# Shaping a nanobody against an actinomycete N-acetyltransferase

The starting design is a 125-residue nanobody that meets its target, an N-acetyltransferase from Actinomycetes, mainly through CDR1 and CDR2. All structures and changes in binding here are computed, not measured.

Target sequence: MIADVSEVTLRPVDDGNRAAVVALDVTPAQQNYVAGVADSIDDALRYPEAMPWYRAIYAGDDPVGFVMISDNIPPGDQTLLGPYFLWRLLVDARHQGRGHGRAALNLVLNYLRTRPGCTELLTSVVPGEISSPLGFYLHLGFQDTGRYFDGERVLRLPLNG

Starting nanobody: EVQLVESGGGLVQPGGSLRLSCAASGVSYLRSLLGWFRQAPGKGREFVATHLKTMTSRRTNYADSVKGRFTISRDNAGNSVYLQMNSLRAEDTAVYYCLFKILTPYDTDDKLKYWGQGTQVTVSS

Computed backbone of the complex, before any changes:
């Protein structure tokens, strides 16, 4: 039996893959809840105070998604959620439902376990039912905190385990 | 220092179109609200459209009276906001004001809320 070669990895976005990664997209309905890849990379360049850390998600040699976090926002900055915040966990619409998001999140969590004082990963989602990423994050183990920030529900994912 | 410069107003026939622009200079903020309000003669200032930029999302909101006719957009740098106004009606006649609000967790609206000087839109045969 040949081993499955569609292993999920996280890779830097560089000149060689940027166009392919930026072209990744969620469904049109999901676009109301999740900013796109190009917008996310622009945010990372424009707002270094958010301590951005991002990677392309690969299944084998194919880019299938994009993940971006804030990595250790300084404790004095009270204008941002953190210190560890998930900005984007985007899986291309053509590749959803195959476990790529969960696998990518597990790799991010492994990285976060090496980071100073990291006990949880936060995120926020636009309220909504069918097209909101809320159900996706809850399925991945995020917990609703009952808090809102900028009119979005704040979720947390504890790292203990 | 935030400075707001509106442009694009003018006189137009009913059914016509105008595009308003507002440039916010001096700042670039990750979390901010840009938008348009208007004031007709003898009336208070009313909401038209907003573009909300948050850590995770970009959201637009419109007054019911302009939905389907007006479109708000924001440039990639996030410092300029536009209002495309189509199918204009006499009741759209007003001075249009640009709003820029920096979002903070403390919600101190008055200190971080900036208005432009306004641009006149007149819809008349």
């Amino acid at each position: 039996m040949i081993a499955d070669v569609s292993e999920v990895t996280l890779r830097p976005v560089d000149d060689g893959n940027r166009a392919a990664v930026v072209a990744l997209d969620v469904t049109p309905a999901q676009q109301n809840y999740v900013a796109g890849v190009a917008d996310s990379i622009d945010d990372a360049l424009r707002y270094p105070e958010a301590m951005p850390w991002y990677r392309a998600i690969y299944a084998g040699d194919d880019p299938v998604g994009f993940v971006m976090i804030s990595d250790n926002i300084p404790p004095g900055d009270q204008t941002l959620l953190g210190p560890y915040f998930l900005w984007r966990l985007l899986v291309d619409a053509r590749h959803q439902g195959r476990g790529h998001g969960r696998a990518a999140l597990n790799l991010v969590l492994n990285y976060l376990r090496t980071r100073p004082g990291c006990t949880e990963l936060l995120t926020s989602v636009v309220p909504g039912e069918i097209s909101s990423p809320l159900g996706f994050y809850l399925h991945l183990g995020f917990q609703d905190t009952g808090r809102y920030f900028d009119g979005e529900r704040v979720l947390r994912l504890p790292l203990n385990g | 220092e935030v400075q707001l410069v509106e442009s694009g107003g003018g006189l137009v026939q009913p059914g016509g179109s105008l595009r308003l622009s507002c440039a916010a200079s001096g700042v670039s903020y990750l979390r901010s609200l840009l938008g348009w309000f208007r004031q007709a003669p003898g009336k208070g200032r009313e909401f038209v459209a907003t573009h909300l930029k948050t850590m995770t999302s970009r959201r637009t909101n419109y007054a019911d009276s302009v939905k389907g006719r007006f479109t708000i957009s924001r440039d990639n740098a996030g410092n300029s906001v536009y209002l495309q106004m189509n199918s204009l009606r006499a009741e759209d006649t007003a001075v249009y004001y640009c709003l820029f609000k920096i979002l903070t967790p403390y919600d101190t609206d008055d200190k971080l809320k900036y208005w432009g000087q306004g641009t006149q839109v007149t819809v008349s045969s």

Numbering runs sequentially along each chain, without an antibody scheme. The binder's CDR2 sets M55 and T56 against the target's F85 and W87, while its K53, R58 and R59 reach the acidic target residues D39, D43 and E152. CDR1 lies along the target's Y47 and D150, and P105 in CDR3 rests on the target's Q78 and F149.

Every substitution is in the binder. Each mutant is built from and compared with the working design, the best one so far.

## L34->M and T56->V

Q: What do L34->M in CDR1 and T56->V in CDR2 do?

A: The mutant is a better predicted binder and becomes the working design. Valine keeps threonine's packing on the target's F85 and W87 but gives up its hydrogen bond to E152. A nonpolar branch plausibly suits those rings. Position 34 has no steady target contact before or after, though it may contribute indirectly.

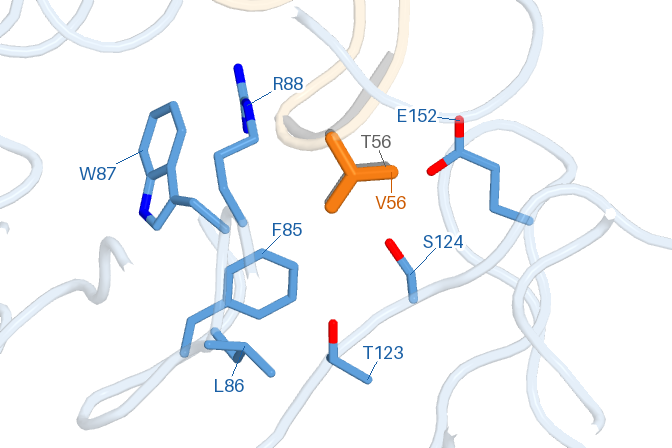
T56->V near the target's F85, W87 and E152, with the old side chain gray, the new one orange and target residues blue. In every panel, a dashed line is a polar contact in that particular model; a bond that most other predictions lack is treated as absent in the text.

## L30->F and M55->A

Q: How does the design respond to L30->F in CDR1 with M55->A in CDR2?

A: It becomes a far poorer predicted binder, with no reliable placement on the target. L30 had rested on the target's Y47 and W87, and M55 on L80, L81, F85 and W87. Alanine probably leaves that hydrophobic patch unfilled, and phenylalanine may crowd its edge.

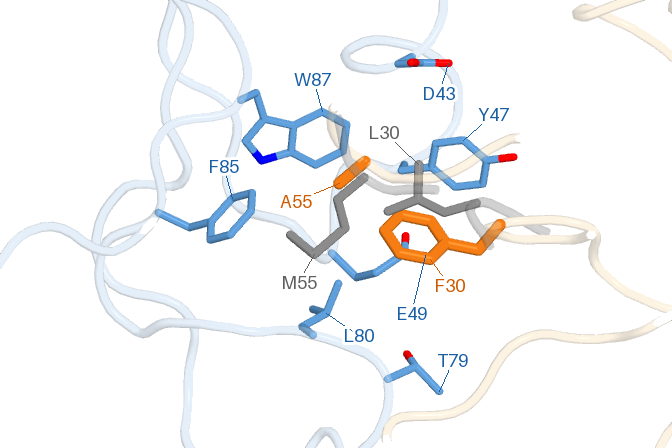
M55->A and L30->F beside the target's Y47, L80, F85 and W87.

## L52->F and V56->Q

Q: What follows from L52->F and V56->Q, both in CDR2?

A: A far poorer predicted binder results. Glutamine hydrogen-bonds to the target's S124 and E152 and keeps F85, but loses valine's contact with W87. Phenylalanine drops leucine's faint contact with the target's D150. Either larger side chain may displace the loop, and the added hydrogen bonds do not compensate.

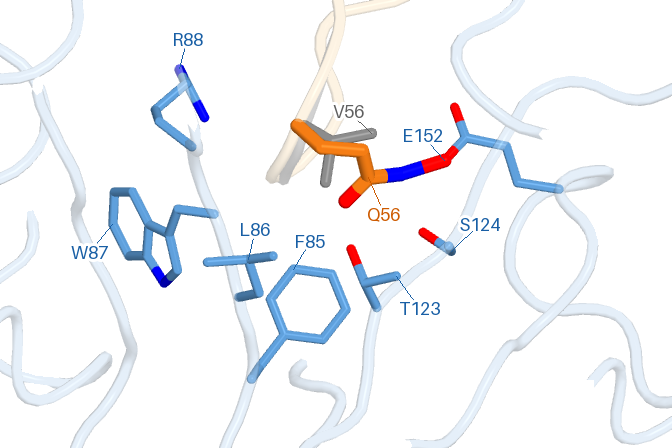
V56->Q among the target's F85, W87, S124 and E152.

## Y29->N and L52->T

Q: How does Y29->N in CDR1 fare alongside L52->T in CDR2?

A: This mutant is a poorer predicted binder. Y29's backbone had hydrogen-bonded to the target's Y47, whereas asparagine lies against T79. Threonine has no steady target contact. Since a backbone bond is lost, a shift in CDR1 is a possible cause.

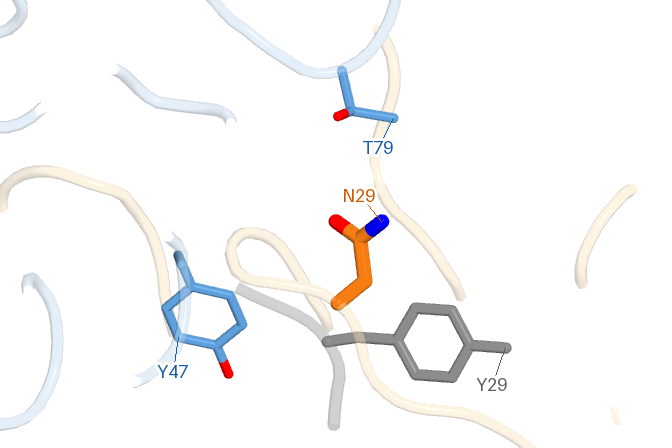
Y29->N with the target's Y47 and T79.

## R31->H and K53->L

Q: What happens with R31->H in CDR1 and K53->L in CDR2?

A: The pair gives a poorer predicted binder. Histidine stays on the target's F149 but loses arginine's salt bridge to D150 and hydrogen bond to the T79 backbone. Leucine only grazes the target's Y47, where lysine had hydrogen-bonded to it and paired with D43. Removing these polar links from an acidic surface probably accounts for the drop.

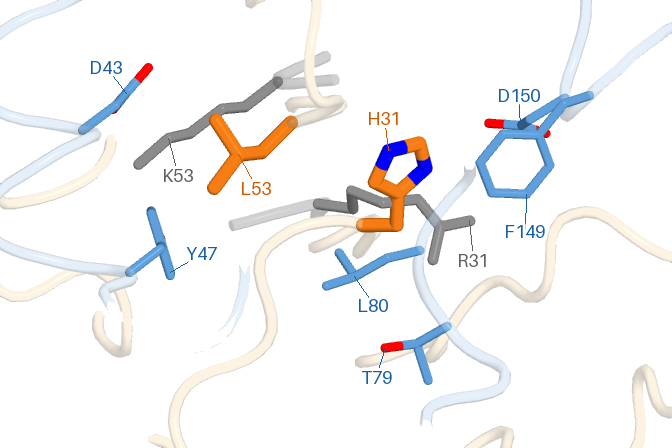
R31->H and K53->L near the target's D43, Y47, F149 and D150.

## L52->V and T54->D

Q: Where do L52->V and T54->D, both in CDR2, leave the design?

A: They make it a far poorer predicted binder, in a different pose. T54 had nestled against the target's D150 and E152, hydrogen-bonding to the latter. Aspartate pairs with the target's R88 instead, perhaps repelled by those acids. Valine loses leucine's light touch on D150.

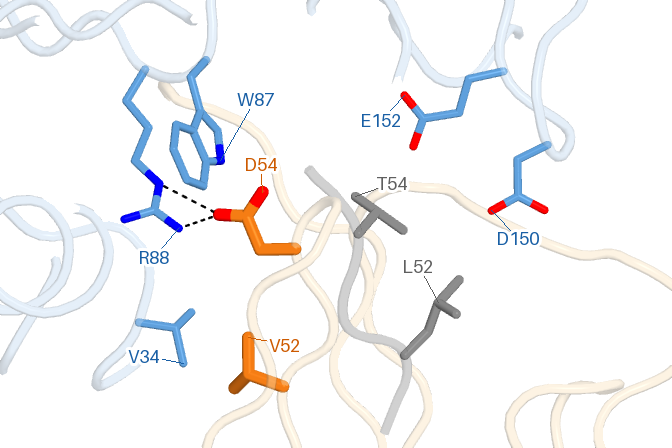
T54->D and L52->V with the target's R88, D150 and E152.

## S57->G and R59->S

Q: What is the effect of S57->G and R59->S in CDR2?

A: The result is a poorer predicted binder. Both original residues had bonded to the target's E152, and R59 also reached V126 and the D150 backbone. Their replacements only skim the surface. Serine lacks arginine's reach and charge, and glycine may loosen the loop.

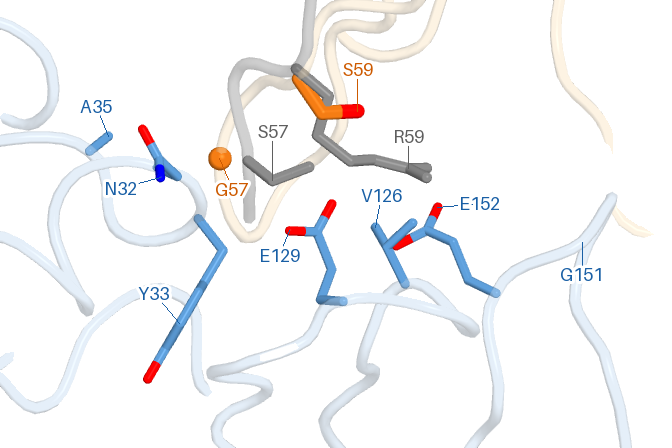
R59->S and S57->G near the target's V126, E129 and E152.

## R31->N and L112->Y

Q: What comes of R31->N in CDR1 with L112->Y in CDR3?

A: The mutant is a comparable predicted binder, and the working design stays. Asparagine keeps arginine's contacts with the target's F149 and T79 backbone but loses the D150 salt bridge. Neither residue at 112 steadily meets the target. That bridge therefore looks dispensable, although new packing elsewhere, including binder L30 on target L80, may offset its loss.

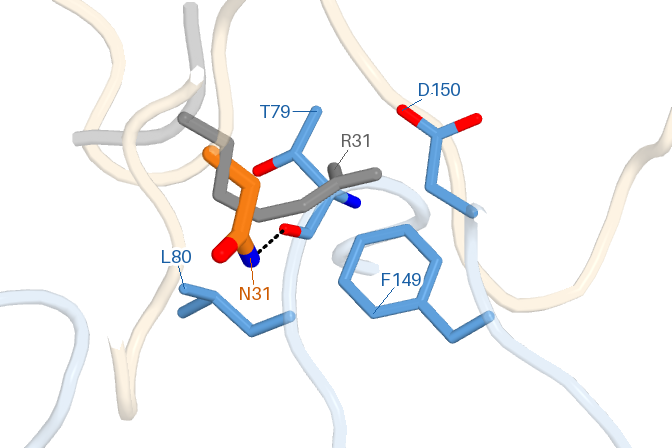
R31->N beside the target's T79, F149 and D150.

## K53->Y and V56->D

Q: How do K53->Y and V56->D in CDR2 play out?

A: They yield a far poorer predicted binder that finds no dependable pose. Tyrosine cannot reproduce lysine's salt bridge to the target's D43. Aspartate would put a negative charge where valine met the target's F85 and W87, close to acidic E152. Either mismatch could be responsible.

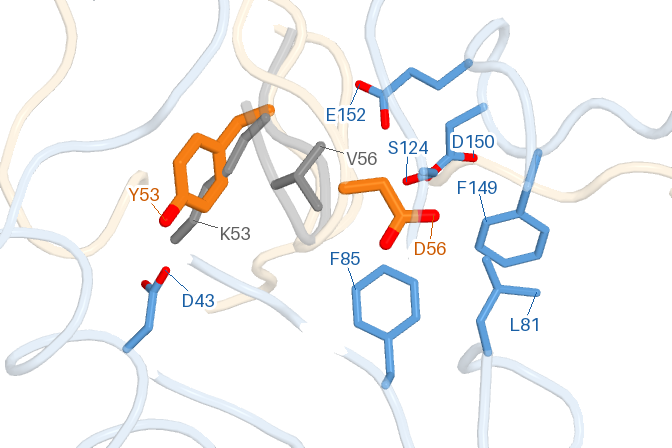
V56->D and K53->Y, laid onto the earlier pose, near the target's D43, F85 and E152.

## R31->N and M55->P

Q: What if R31->N in CDR1 comes with M55->P in CDR2?

A: This is a far poorer predicted binder, and its position on the target is uncertain. R31->N was tolerated earlier, so proline is the likelier cause. It cannot span the target's L80, L81, F85 and W87 as methionine did, and its rigid ring may disturb the backbone hydrogen bond to R88.

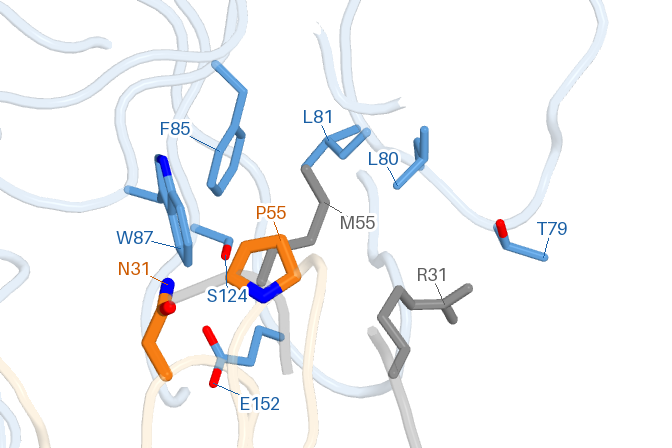
M55->P and R31->N with the target's T79, L80, F85 and W87.

## L30->I and M55->R

Q: What do L30->I in CDR1 and M55->R in CDR2 bring?

A: They give a better predicted binder, which becomes the working design. Isoleucine keeps the target's Y47 and W87 and adds L80. Arginine packs on the target's L80, F85 and W87, as methionine did, and hydrogen-bonds to S70 and the L81 backbone. Its own backbone now bonds to W87 as well as R88.

Arginine's long stem can apparently cover a hydrophobic patch while its tip finds polar partners. Neither substitution is tested alone, so their shares are unknown.

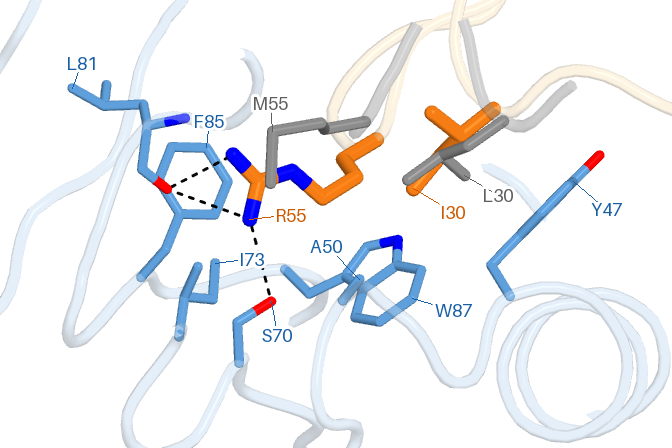
M55->R and L30->I among the target's Y47, S70, L81, F85 and W87.

## L103->I and P105->I

Q: How does the design take L103->I and P105->I in CDR3?

A: It becomes a poorer predicted binder. Position 103 settles more closely on the target's D150. Position 105, however, trades proline's packing on the target's T79, F149 and D150 for a glancing contact with D150. Proline's ring may help hold the loop in shape.

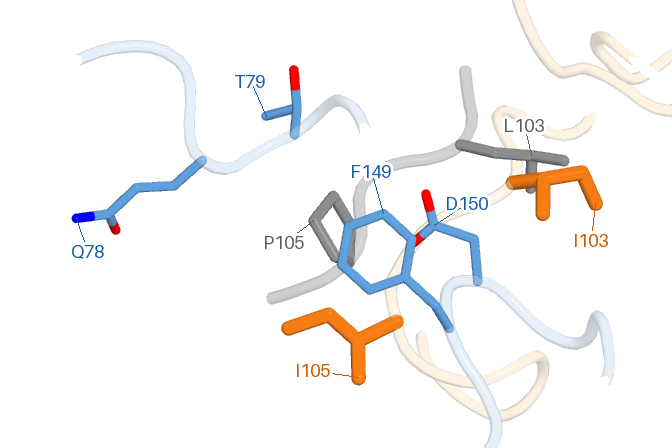
P105->I and L103->I near the target's T79, F149 and D150.

## L52->T and P105->I

Q: What does L52->T in CDR2 do together with P105->I in CDR3?

A: A poorer predicted binder emerges. In the working design L52 lies on the target's V126, and threonine loses that contact. I105 now packs on the target's Q78, T79, L80 and F149 and forms a backbone bond with Q78, but leaves D150. The binder's Y29 also loses its bond to the target's Y47, so the cost may be spread across loops.

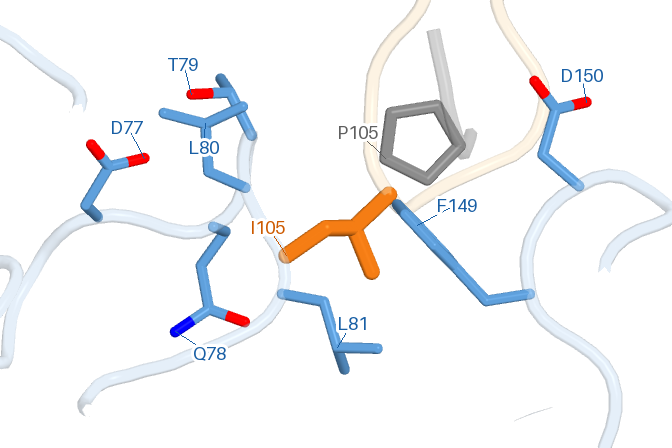
P105->I against the target's Q78, T79, L80 and F149.

## K53->R and P105->I

Q: How does K53->R in CDR2 combine with P105->I in CDR3?

A: The combination is a poorer predicted binder. Arginine keeps lysine's hydrogen bond to the target's Y47 and adds a D43 salt bridge, but approaches the like-charged R46. I105 again lies along the target's Q78 to L80, while the binder's S28 loses the target's R46 and Y47. Every mutant carrying P105->I falls behind, which suggests that proline matters.

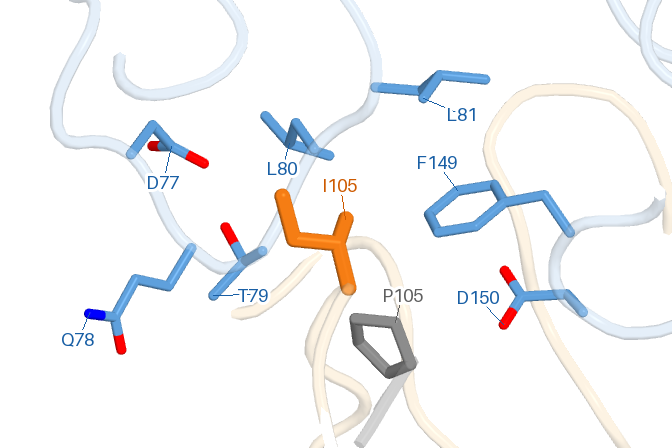
P105->I beside the target's Q78, T79, L80 and F149.

## S32->Y and L103->I

Q: What results from S32->Y in CDR1 with L103->I in CDR3?

A: The mutant is a far poorer predicted binder. The substituted residues' contacts do not explain this: position 32 has no steady ones, and 103 only brushes the target's D150, before and after. The binder's S28 does lose the target's R46 and Y47, so the bulky tyrosine may reshape CDR1.

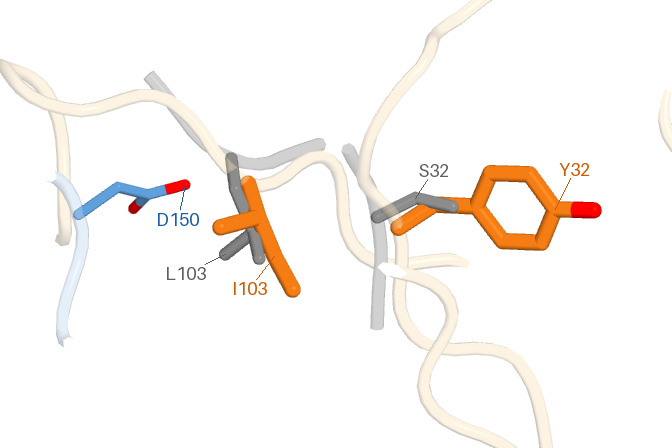
L103->I and S32->Y, shown with the target's D150.

## S28->A and S57->G

Q: What happens with S28->A in CDR1 and S57->G in CDR2?

A: These produce a far poorer predicted binder, lacking a trustworthy pose. S28 had rested on the target's R46 and Y47 and hydrogen-bonded to Y47, which alanine's side chain cannot do. Glycine removes the side chain that met the target's V126. The two losses may compound.

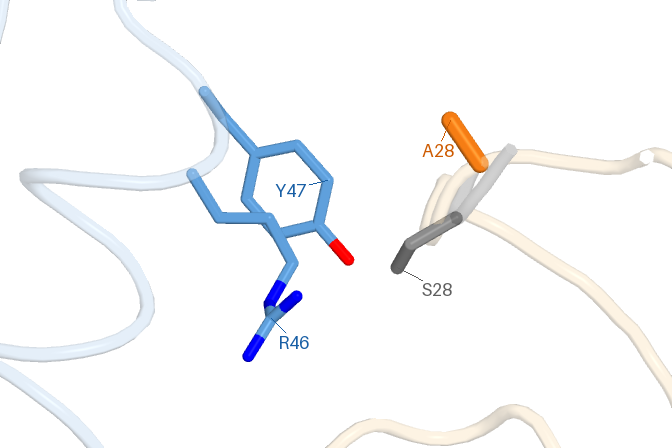
S28->A, laid onto the earlier pose, beside the target's R46 and Y47.

## The resulting design

The best design overall carries L30->I, L34->M, M55->R and T56->V. It is a far better predicted binder than the start, though confidence in its modelled interface is only moderate.

Final nanobody: EVQLVESGGGLVQPGGSLRLSCAASGVSYIRSLMGWFRQAPGKGREFVATHLKTRVSRRTNYADSVKGRFTISRDNAGNSVYLQMNSLRAEDTAVYYCLFKILTPYDTDDKLKYWGQGTQVTVSS

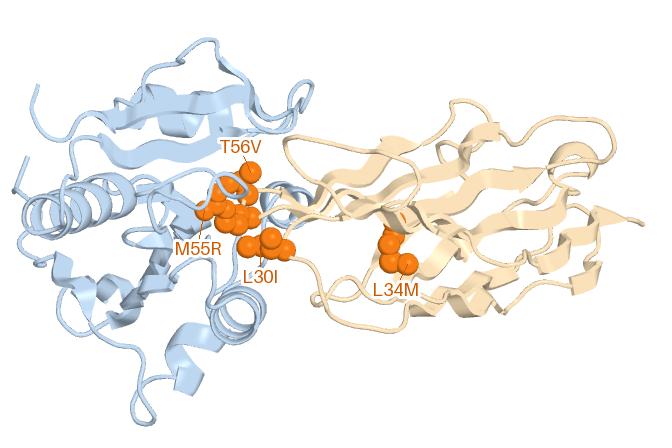
The whole final complex, target pale blue and binder pale orange, with side chains that differ from the start as orange spheres.

## What this target wants from a binder

Substitutions came in pairs, so these preferences are inferences. The predictions favor covering the target's L80, F85 and W87 with an aliphatic residue at binder position 30, a small nonpolar one at 56, and a long side chain at 55, ideally an arginine that reaches the target's S70.

Around that patch, they favor the binder's S28, Y29 and K53 against the target's Y47, a neutral hydrogen-bonding T54 at the target's E152, and L52, S57 and R59 on the target's V126. Proline is preferred at binder position 105, while 31 accepts arginine or asparagine.

They disfavor alanine or proline at binder position 55, aspartate at 54 or 56, glutamine at 56, glycine at 57, and added aromatic bulk at 30, 32, 52 or 53. New hydrogen bonds or salt bridges do not by themselves improve predicted binding when existing contacts are lost along the way.